# Changes to a minibinder for a TIGR03009 domain-containing protein

The target is a TIGR03009 domain-containing protein from Verrucomicrobiota.

Target sequence: MKRFILLVLSLCISNFAFAQDPAAQVDNIKFKNLSDDWVEMEVQIRANRNLAPDAKNERFVDNIKVLGYFAYVRDRNARTFDFYKAKVEVISIEQGKTENVYFYMPGIVVKRDRLPKEPPYYFVALEINGQVLPIDSRAYSKSTLNDDTIRSMKTKADAESEPNDFILMPSYNAPLALIGARPSKMAPLIRREPKE

Starting minibinder: SNLNLGEILSLALRILEYFGKEKLADKFFNNILYFAYEMDEDTYKETLKLIKELKEVVKNDKEASKAADEIEKAFKEIYEEYKESQ

All structures and binding outcomes here are computed predictions, and none has been measured.

## p.Tyr37Glu

The predicted outcome for p.Tyr37Glu, relative to the starting design, is a large loss. Tyr37, in the binder's second helix, rests against target Pro120, Tyr121 and Ser143. Glutamate keeps the proline and tyrosine contacts, but the binder shifts, and its Leu5 and Ala36 leave target Leu145. A broad ring probably suits this uncharged patch better than a carboxylate. Tyr37 stays.

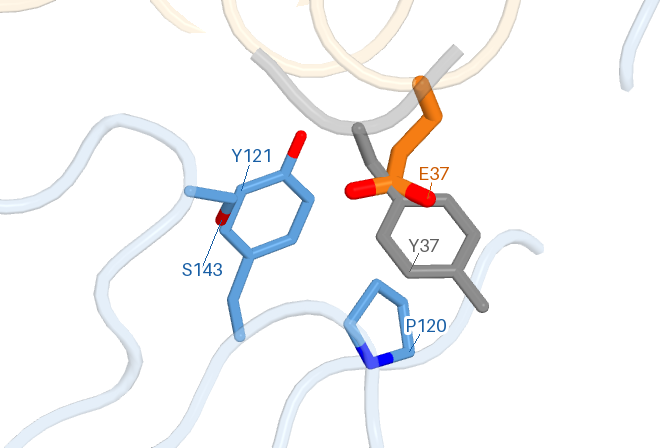
Binder p.Tyr37Glu beside target Pro120, Tyr121 and Ser143, with the old side chain gray, the new one orange and target residues blue. In every panel, a dashed line is a polar contact in that particular model; a bond that most other predictions lack is treated as absent in the text.

## p.Leu3Thr + p.Leu33Ile

The p.Leu3Thr + p.Leu33Ile candidate should bind much less tightly than the starting design. Neither residue at loop position 3 makes steady contact. In helix 2, isoleucine preserves Leu33's contacts with target Phe81 and Tyr121 and adds Leu145, yet binder Ala36 loses target Ser143. Branching near the backbone may disturb the helix, although the two changes cannot be separated. Both are dropped.

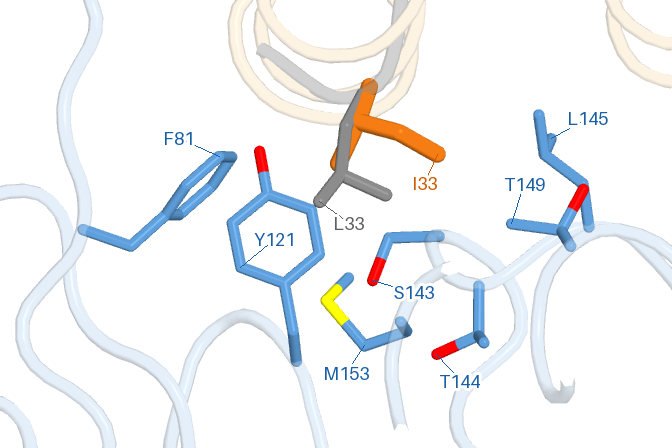
Binder p.Leu33Ile among target residues including Phe81, Tyr121 and Leu145.

## p.Arg14Lys + p.Asp61Leu

After p.Arg14Lys + p.Asp61Leu, modelled binding deteriorates sharply. Arg14, in helix 1, forms a salt bridge with target Asp148, hydrogen-bonds to target Ser10 and touches Leu7. Lysine instead lies against target Leu11, while the new loop leucine reaches target Met1. The binder's hydrogen bonds from Gly6 to target Asn146 and from Ser10 to target Asp148 also disappear. Arginine's branched, hydrogen-bonding tip may support this network in a way that charge alone cannot, though Leu61 could share the blame. The pair is discarded.

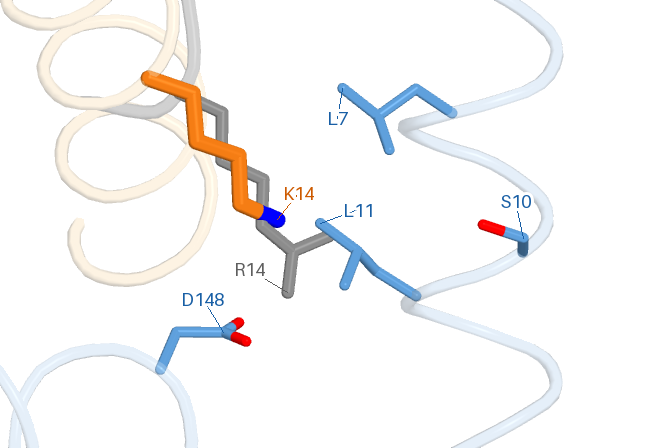
Binder p.Arg14Lys with target Leu7, Ser10, Leu11 and Asp148.

## p.Gly6Val

For p.Gly6Val, the model gives severely impaired binding. Gly6 lies early in helix 1, where its backbone hydrogen-bonds to target Asn146. With valine there, no reliable bound arrangement emerges. The likely reason is that such a close backbone approach leaves no room for a branched side chain. Glycine is retained.

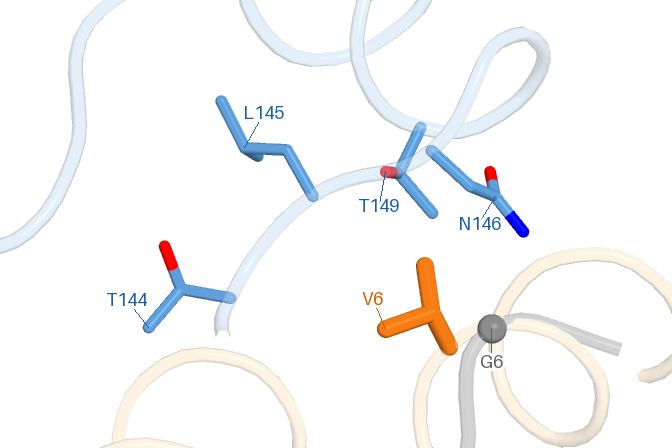
Binder p.Gly6Val beside target Thr144, Leu145, Asn146 and Thr149.

## p.Ala64Val

Against the starting design, p.Ala64Val is predicted to be a wash. Neither alanine nor valine at this helix 4 position touches the target consistently, so the extra bulk apparently has little to act on. The change is not adopted.

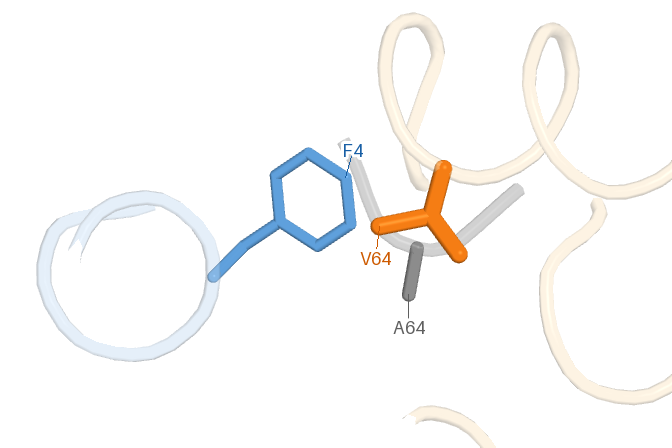
Binder p.Ala64Val near target Phe4.

## p.Leu3Phe + p.Leu5Phe

The p.Leu3Phe + p.Leu5Phe candidate is expected to bind far more weakly than the starting design. Position 3 still has no steady partner, and Phe5 in helix 1 meets target Leu145 as leucine does. Binder Ala36 loses target Ser143, while binder Asn30 and Tyr34 gain contacts. These small differences do not explain so large a loss. Both leucines stay.

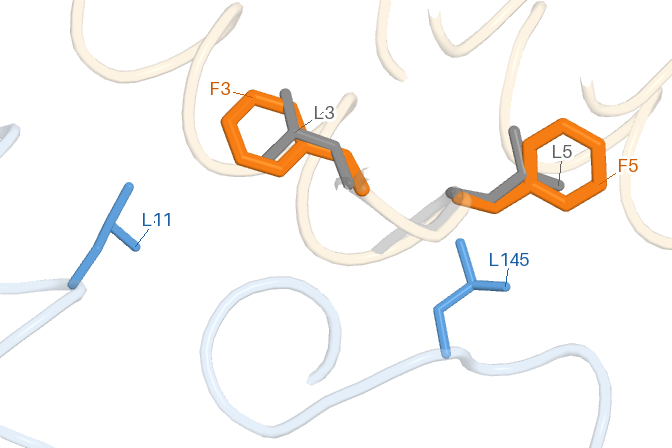
Binder p.Leu3Phe + p.Leu5Phe with target Leu11 and Leu145.

## p.Phe29Trp

Predicted binding improves after p.Phe29Trp. In helix 2, Phe29 lies against Ser152, Met153 and Lys156 of a target helix. Tryptophan keeps these partners, extends to Thr149 and the strand residue Phe81, and hydrogen-bonds to Ser152. Neighbouring binder residues Asn30 and Asn31 gain hydrogen bonds to target Arg79. The larger indole probably fills the space between helix and strand more completely, while offering a hydrogen-bond donor that phenylalanine lacks. This candidate becomes the best design so far.

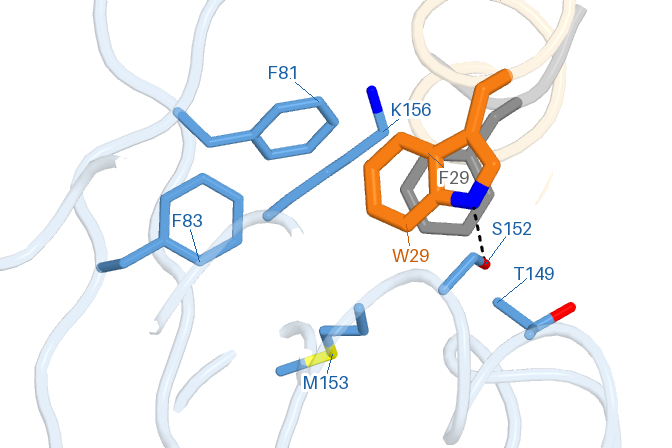
Binder p.Phe29Trp among target Phe81, Phe83, Thr149, Ser152, Met153 and Lys156.

## p.Asp40Asn

The model reports impaired binding for p.Asp40Asn, compared with the best design so far. Asp40, in the loop after helix 2, only grazes target Arg79, and asparagine has no steady contact. The binder shifts: its Trp29 gains target Phe83 but loses Thr149 and the bond to Ser152. The negative charge may help position the loop near the arginine even without a salt bridge. Asp40 is kept.

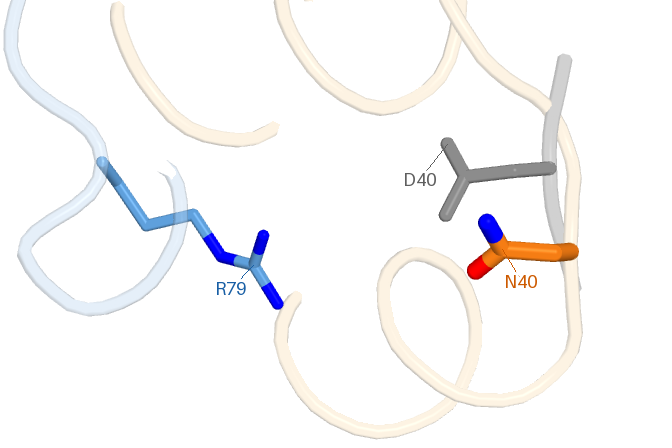
Binder p.Asp40Asn near target Arg79.

## p.Asn4Ser + p.Phe75Ile

For p.Asn4Ser + p.Phe75Ile, the computed outcome is essentially a tie with the best design so far. Position 4 is in the opening loop and position 75 in helix 4. Neither holds a target contact before or after, which fits the neutral result. Neither change is carried forward.

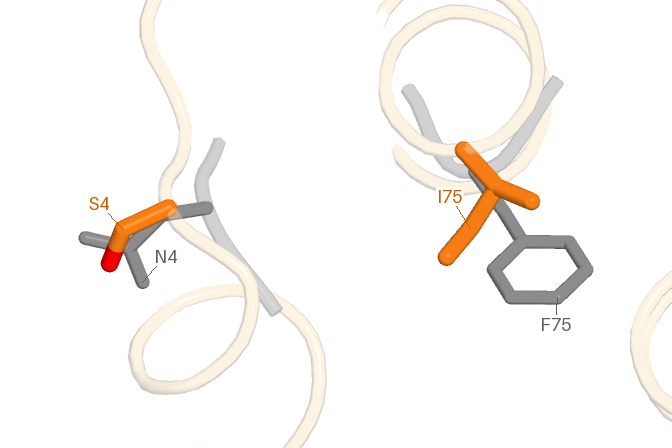
Binder p.Asn4Ser + p.Phe75Ile, with no target residue close enough to draw.

## p.Asn30Asp

The p.Asn30Asp candidate should bind much less tightly than the best design so far. Asn30, in helix 2, touches target Arg79 and Phe81 and hydrogen-bonds to the Arg79 backbone. With aspartate, the model cannot place the binder with confidence. Asparagine can donate a hydrogen bond to a backbone carbonyl, whereas aspartate cannot, which may outweigh any attraction to the arginine's charge. Asn30 remains.

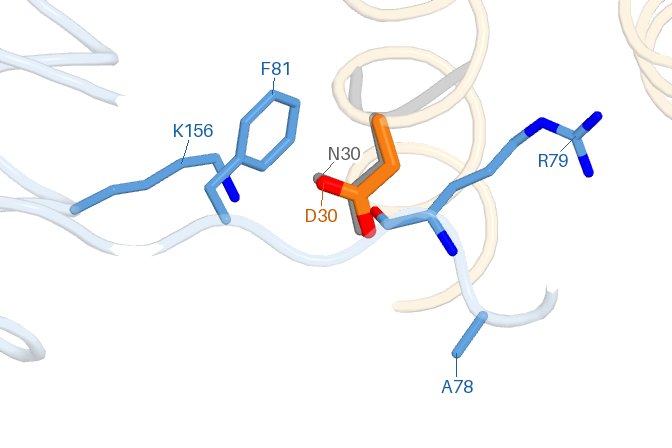
Binder p.Asn30Asp, laid onto the earlier design's pose, with target Ala78, Arg79, Phe81 and Lys156.

## p.Glu46Arg + p.Lys62Tyr

Computed binding worsens greatly after p.Glu46Arg + p.Lys62Tyr. Glu46, in helix 3, brushes target Arg79, and Lys62, in helix 4, has no steady partner. The candidate yields no dependable complex. Repulsion between the new arginine and target Arg79 is plausible, but an effect of the tyrosine cannot be excluded. Both are set aside.

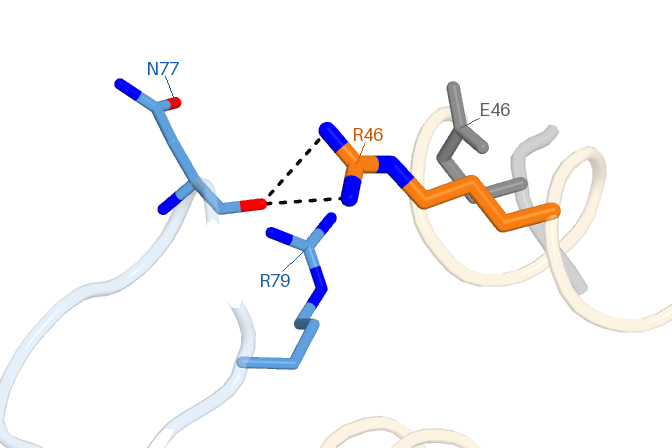
Binder p.Glu46Arg near target Asn77 and Arg79.

## p.Asp26Ser + p.Leu33Met

The model gives roughly unaltered binding for p.Asp26Ser + p.Leu33Met, both in helix 2. Serine replaces the salt bridge to target Lys156 with a hydrogen bond. Methionine keeps leucine's contacts with target Phe81, Tyr121 and Thr149 and adds Thr144. As the binder shifts, its Arg14 gains a salt bridge to target Asp148, while Trp29 loses its bond to target Ser152. Gains and losses may cancel, and flexible methionine seems acceptable at position 33, at least in this pairing. The best design so far stands.

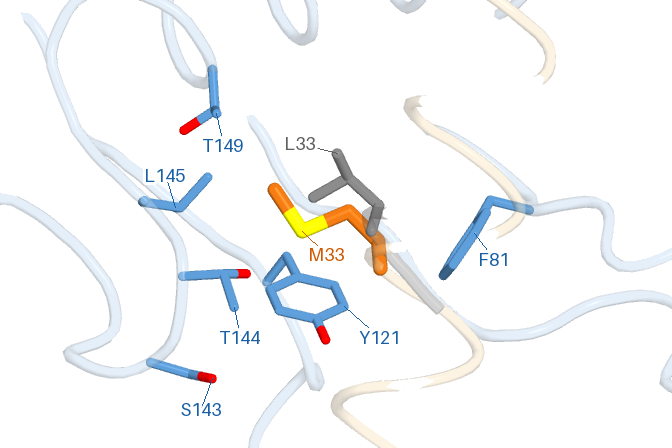
Binder p.Leu33Met among target residues including Phe81, Tyr121, Thr144 and Thr149.

## p.Glu38Arg + p.Ala67Lys

Relative to the best design so far, p.Glu38Arg + p.Ala67Lys is a large predicted loss. Glu38, in helix 2, forms a salt bridge with target Arg76, while Ala67 in helix 4 makes no lasting contact. No convincing binding mode is found for the candidate. Turning an ion pair into two facing positive charges is the likelier cause, though the lysine is not tested alone. Neither change is kept.

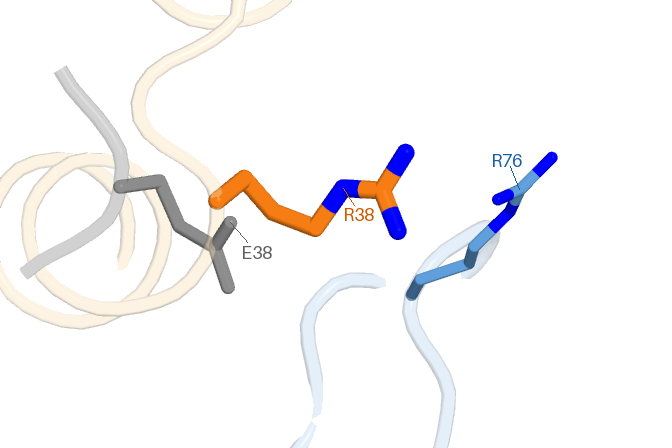
Binder p.Glu38Arg beside target Arg76.

## p.Leu9Ala + p.Tyr18Phe

The p.Leu9Ala + p.Tyr18Phe candidate should bind more tightly than the best design so far. Both changes lie in helix 1. Leu9 skims target Thr149, and alanine lightly touches both Thr149 and Leu145. Tyr18 has no steady partner in the preceding design, whereas phenylalanine rests on target Leu7.

Binder Ser10 gains a hydrogen bond to target Asn146, and binder Arg14 a salt bridge to target Asp148. Trp29 reaches target Phe83 while giving up its bond to Ser152. Less bulk at position 9 may let the helix settle, and a ring without a hydroxyl may suit the target's leucine, but neither change can be credited separately. Both join Trp29 in the new best design so far.

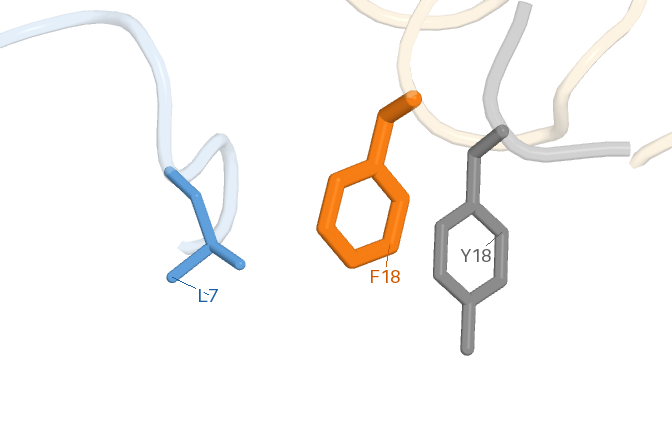
Binder p.Tyr18Phe beside target Leu7.

## p.Trp29Val + p.Asp61Glu

After p.Trp29Val + p.Asp61Glu, predicted binding falls steeply. In the best design so far, Trp29 spans target Phe81, Phe83, Thr149, Ser152, Met153 and Lys156, and now hydrogen-bonds to the Thr149 backbone. Loop residue Asp61 has no steady contact. The candidate's position on the target is unresolved. Valine probably leaves much of the indole's site empty, consistent with tryptophan outperforming the smaller phenylalanine, although Glu61 may contribute. The pair is rejected.

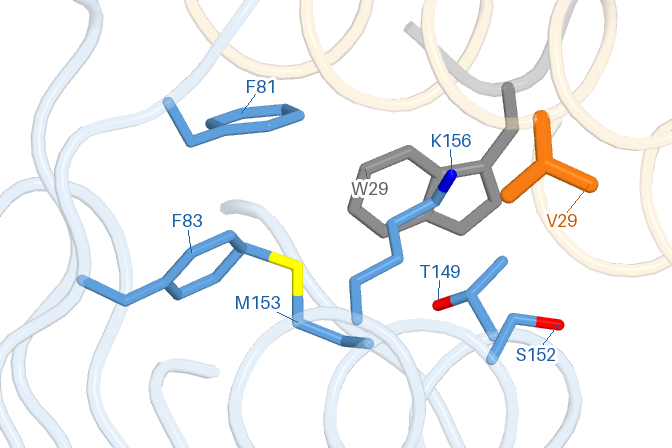
Binder p.Trp29Val among target Phe81, Phe83, Thr149, Ser152, Met153 and Lys156.

## p.Ile15Val

Modelled binding is about unchanged for p.Ile15Val. Ile15, in helix 1, makes only glancing contact with target Leu6. Valine meets target Phe4 instead, as does binder Ala64. Exchanging contacts along this hydrophobic stretch at the start of the target appears to matter little. Ile15 stays.

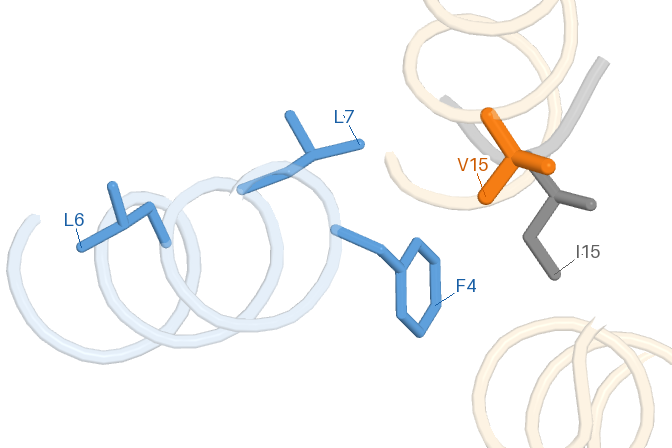
Binder p.Ile15Val with target Phe4, Leu6 and Leu7.

## p.Leu11Gly + p.Asp61Met

The predicted result of p.Leu11Gly + p.Asp61Met is a heavy loss against the best design so far. Neither Leu11 in helix 1 nor loop residue Asp61 steadily touches the target, yet the candidate has no credible bound structure. Direct contacts offer no explanation. Glycine may destabilize the helix, or Asp61 may matter to the fold: every candidate replacing it fares badly, though always with a second change. Neither change is adopted.

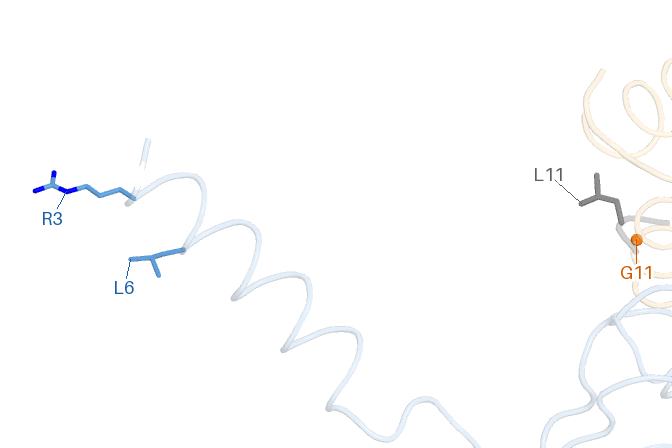
Binder p.Leu11Gly near target Arg3 and Leu6.

## What the target asks of a binder

The best design overall carries p.Leu9Ala + p.Tyr18Phe + p.Phe29Trp. It is predicted to bind far better than the starting design, with a confidently modelled interface.

Final minibinder: SNLNLGEIASLALRILEFFGKEKLADKFWNNILYFAYEMDEDTYKETLKLIKELKEVVKNDKEASKAADEIEKAFKEIYEEYKESQ

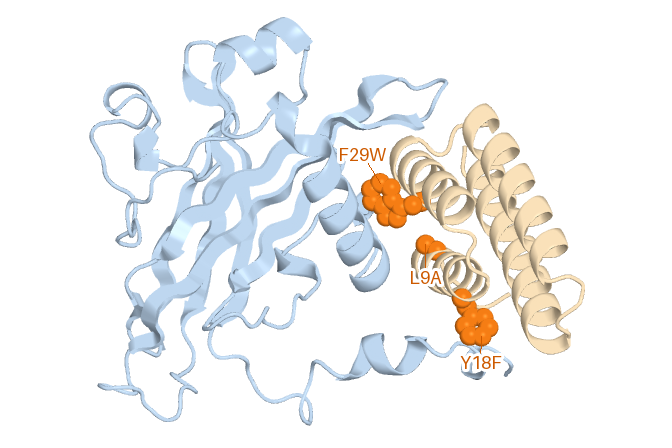
The final complex, with the target pale blue, the binder pale orange and side chains that differ from the start as orange spheres.

Binder helices 1 and 2 carry most of the interface. In helix 2, the predictions favor tryptophan at 29, between the target's Phe81 strand and Met153 helix, a neutral amide at 30 for the target Arg79 backbone, and an aromatic ring at 37 against target Pro120 and Tyr121. Leucine or methionine appears to suit position 33. Tyr34, never varied, lies extensively against the target from Val73 to Phe81. Acidic residues are favored near target Arg76 and Arg79, most directly at binder position 40 and, on paired evidence, at 38 and 46.

In helix 1, the predictions favor glycine at 6 for the close approach to target Asn146. Paired changes also support leucine at 5, arginine at 14 facing target Asp148, and Ala9 together with Phe18. Binder Ser10 adds hydrogen bonds to target Asn146 and Asp148.

The predictions argue against bulk at 6, a small side chain at 29, carboxylates at 30 or 37, and positive charges facing target Arg76 and Arg79. They also suggest caution at 11 and 61, where residues without steady target contact may still support the binder's shape.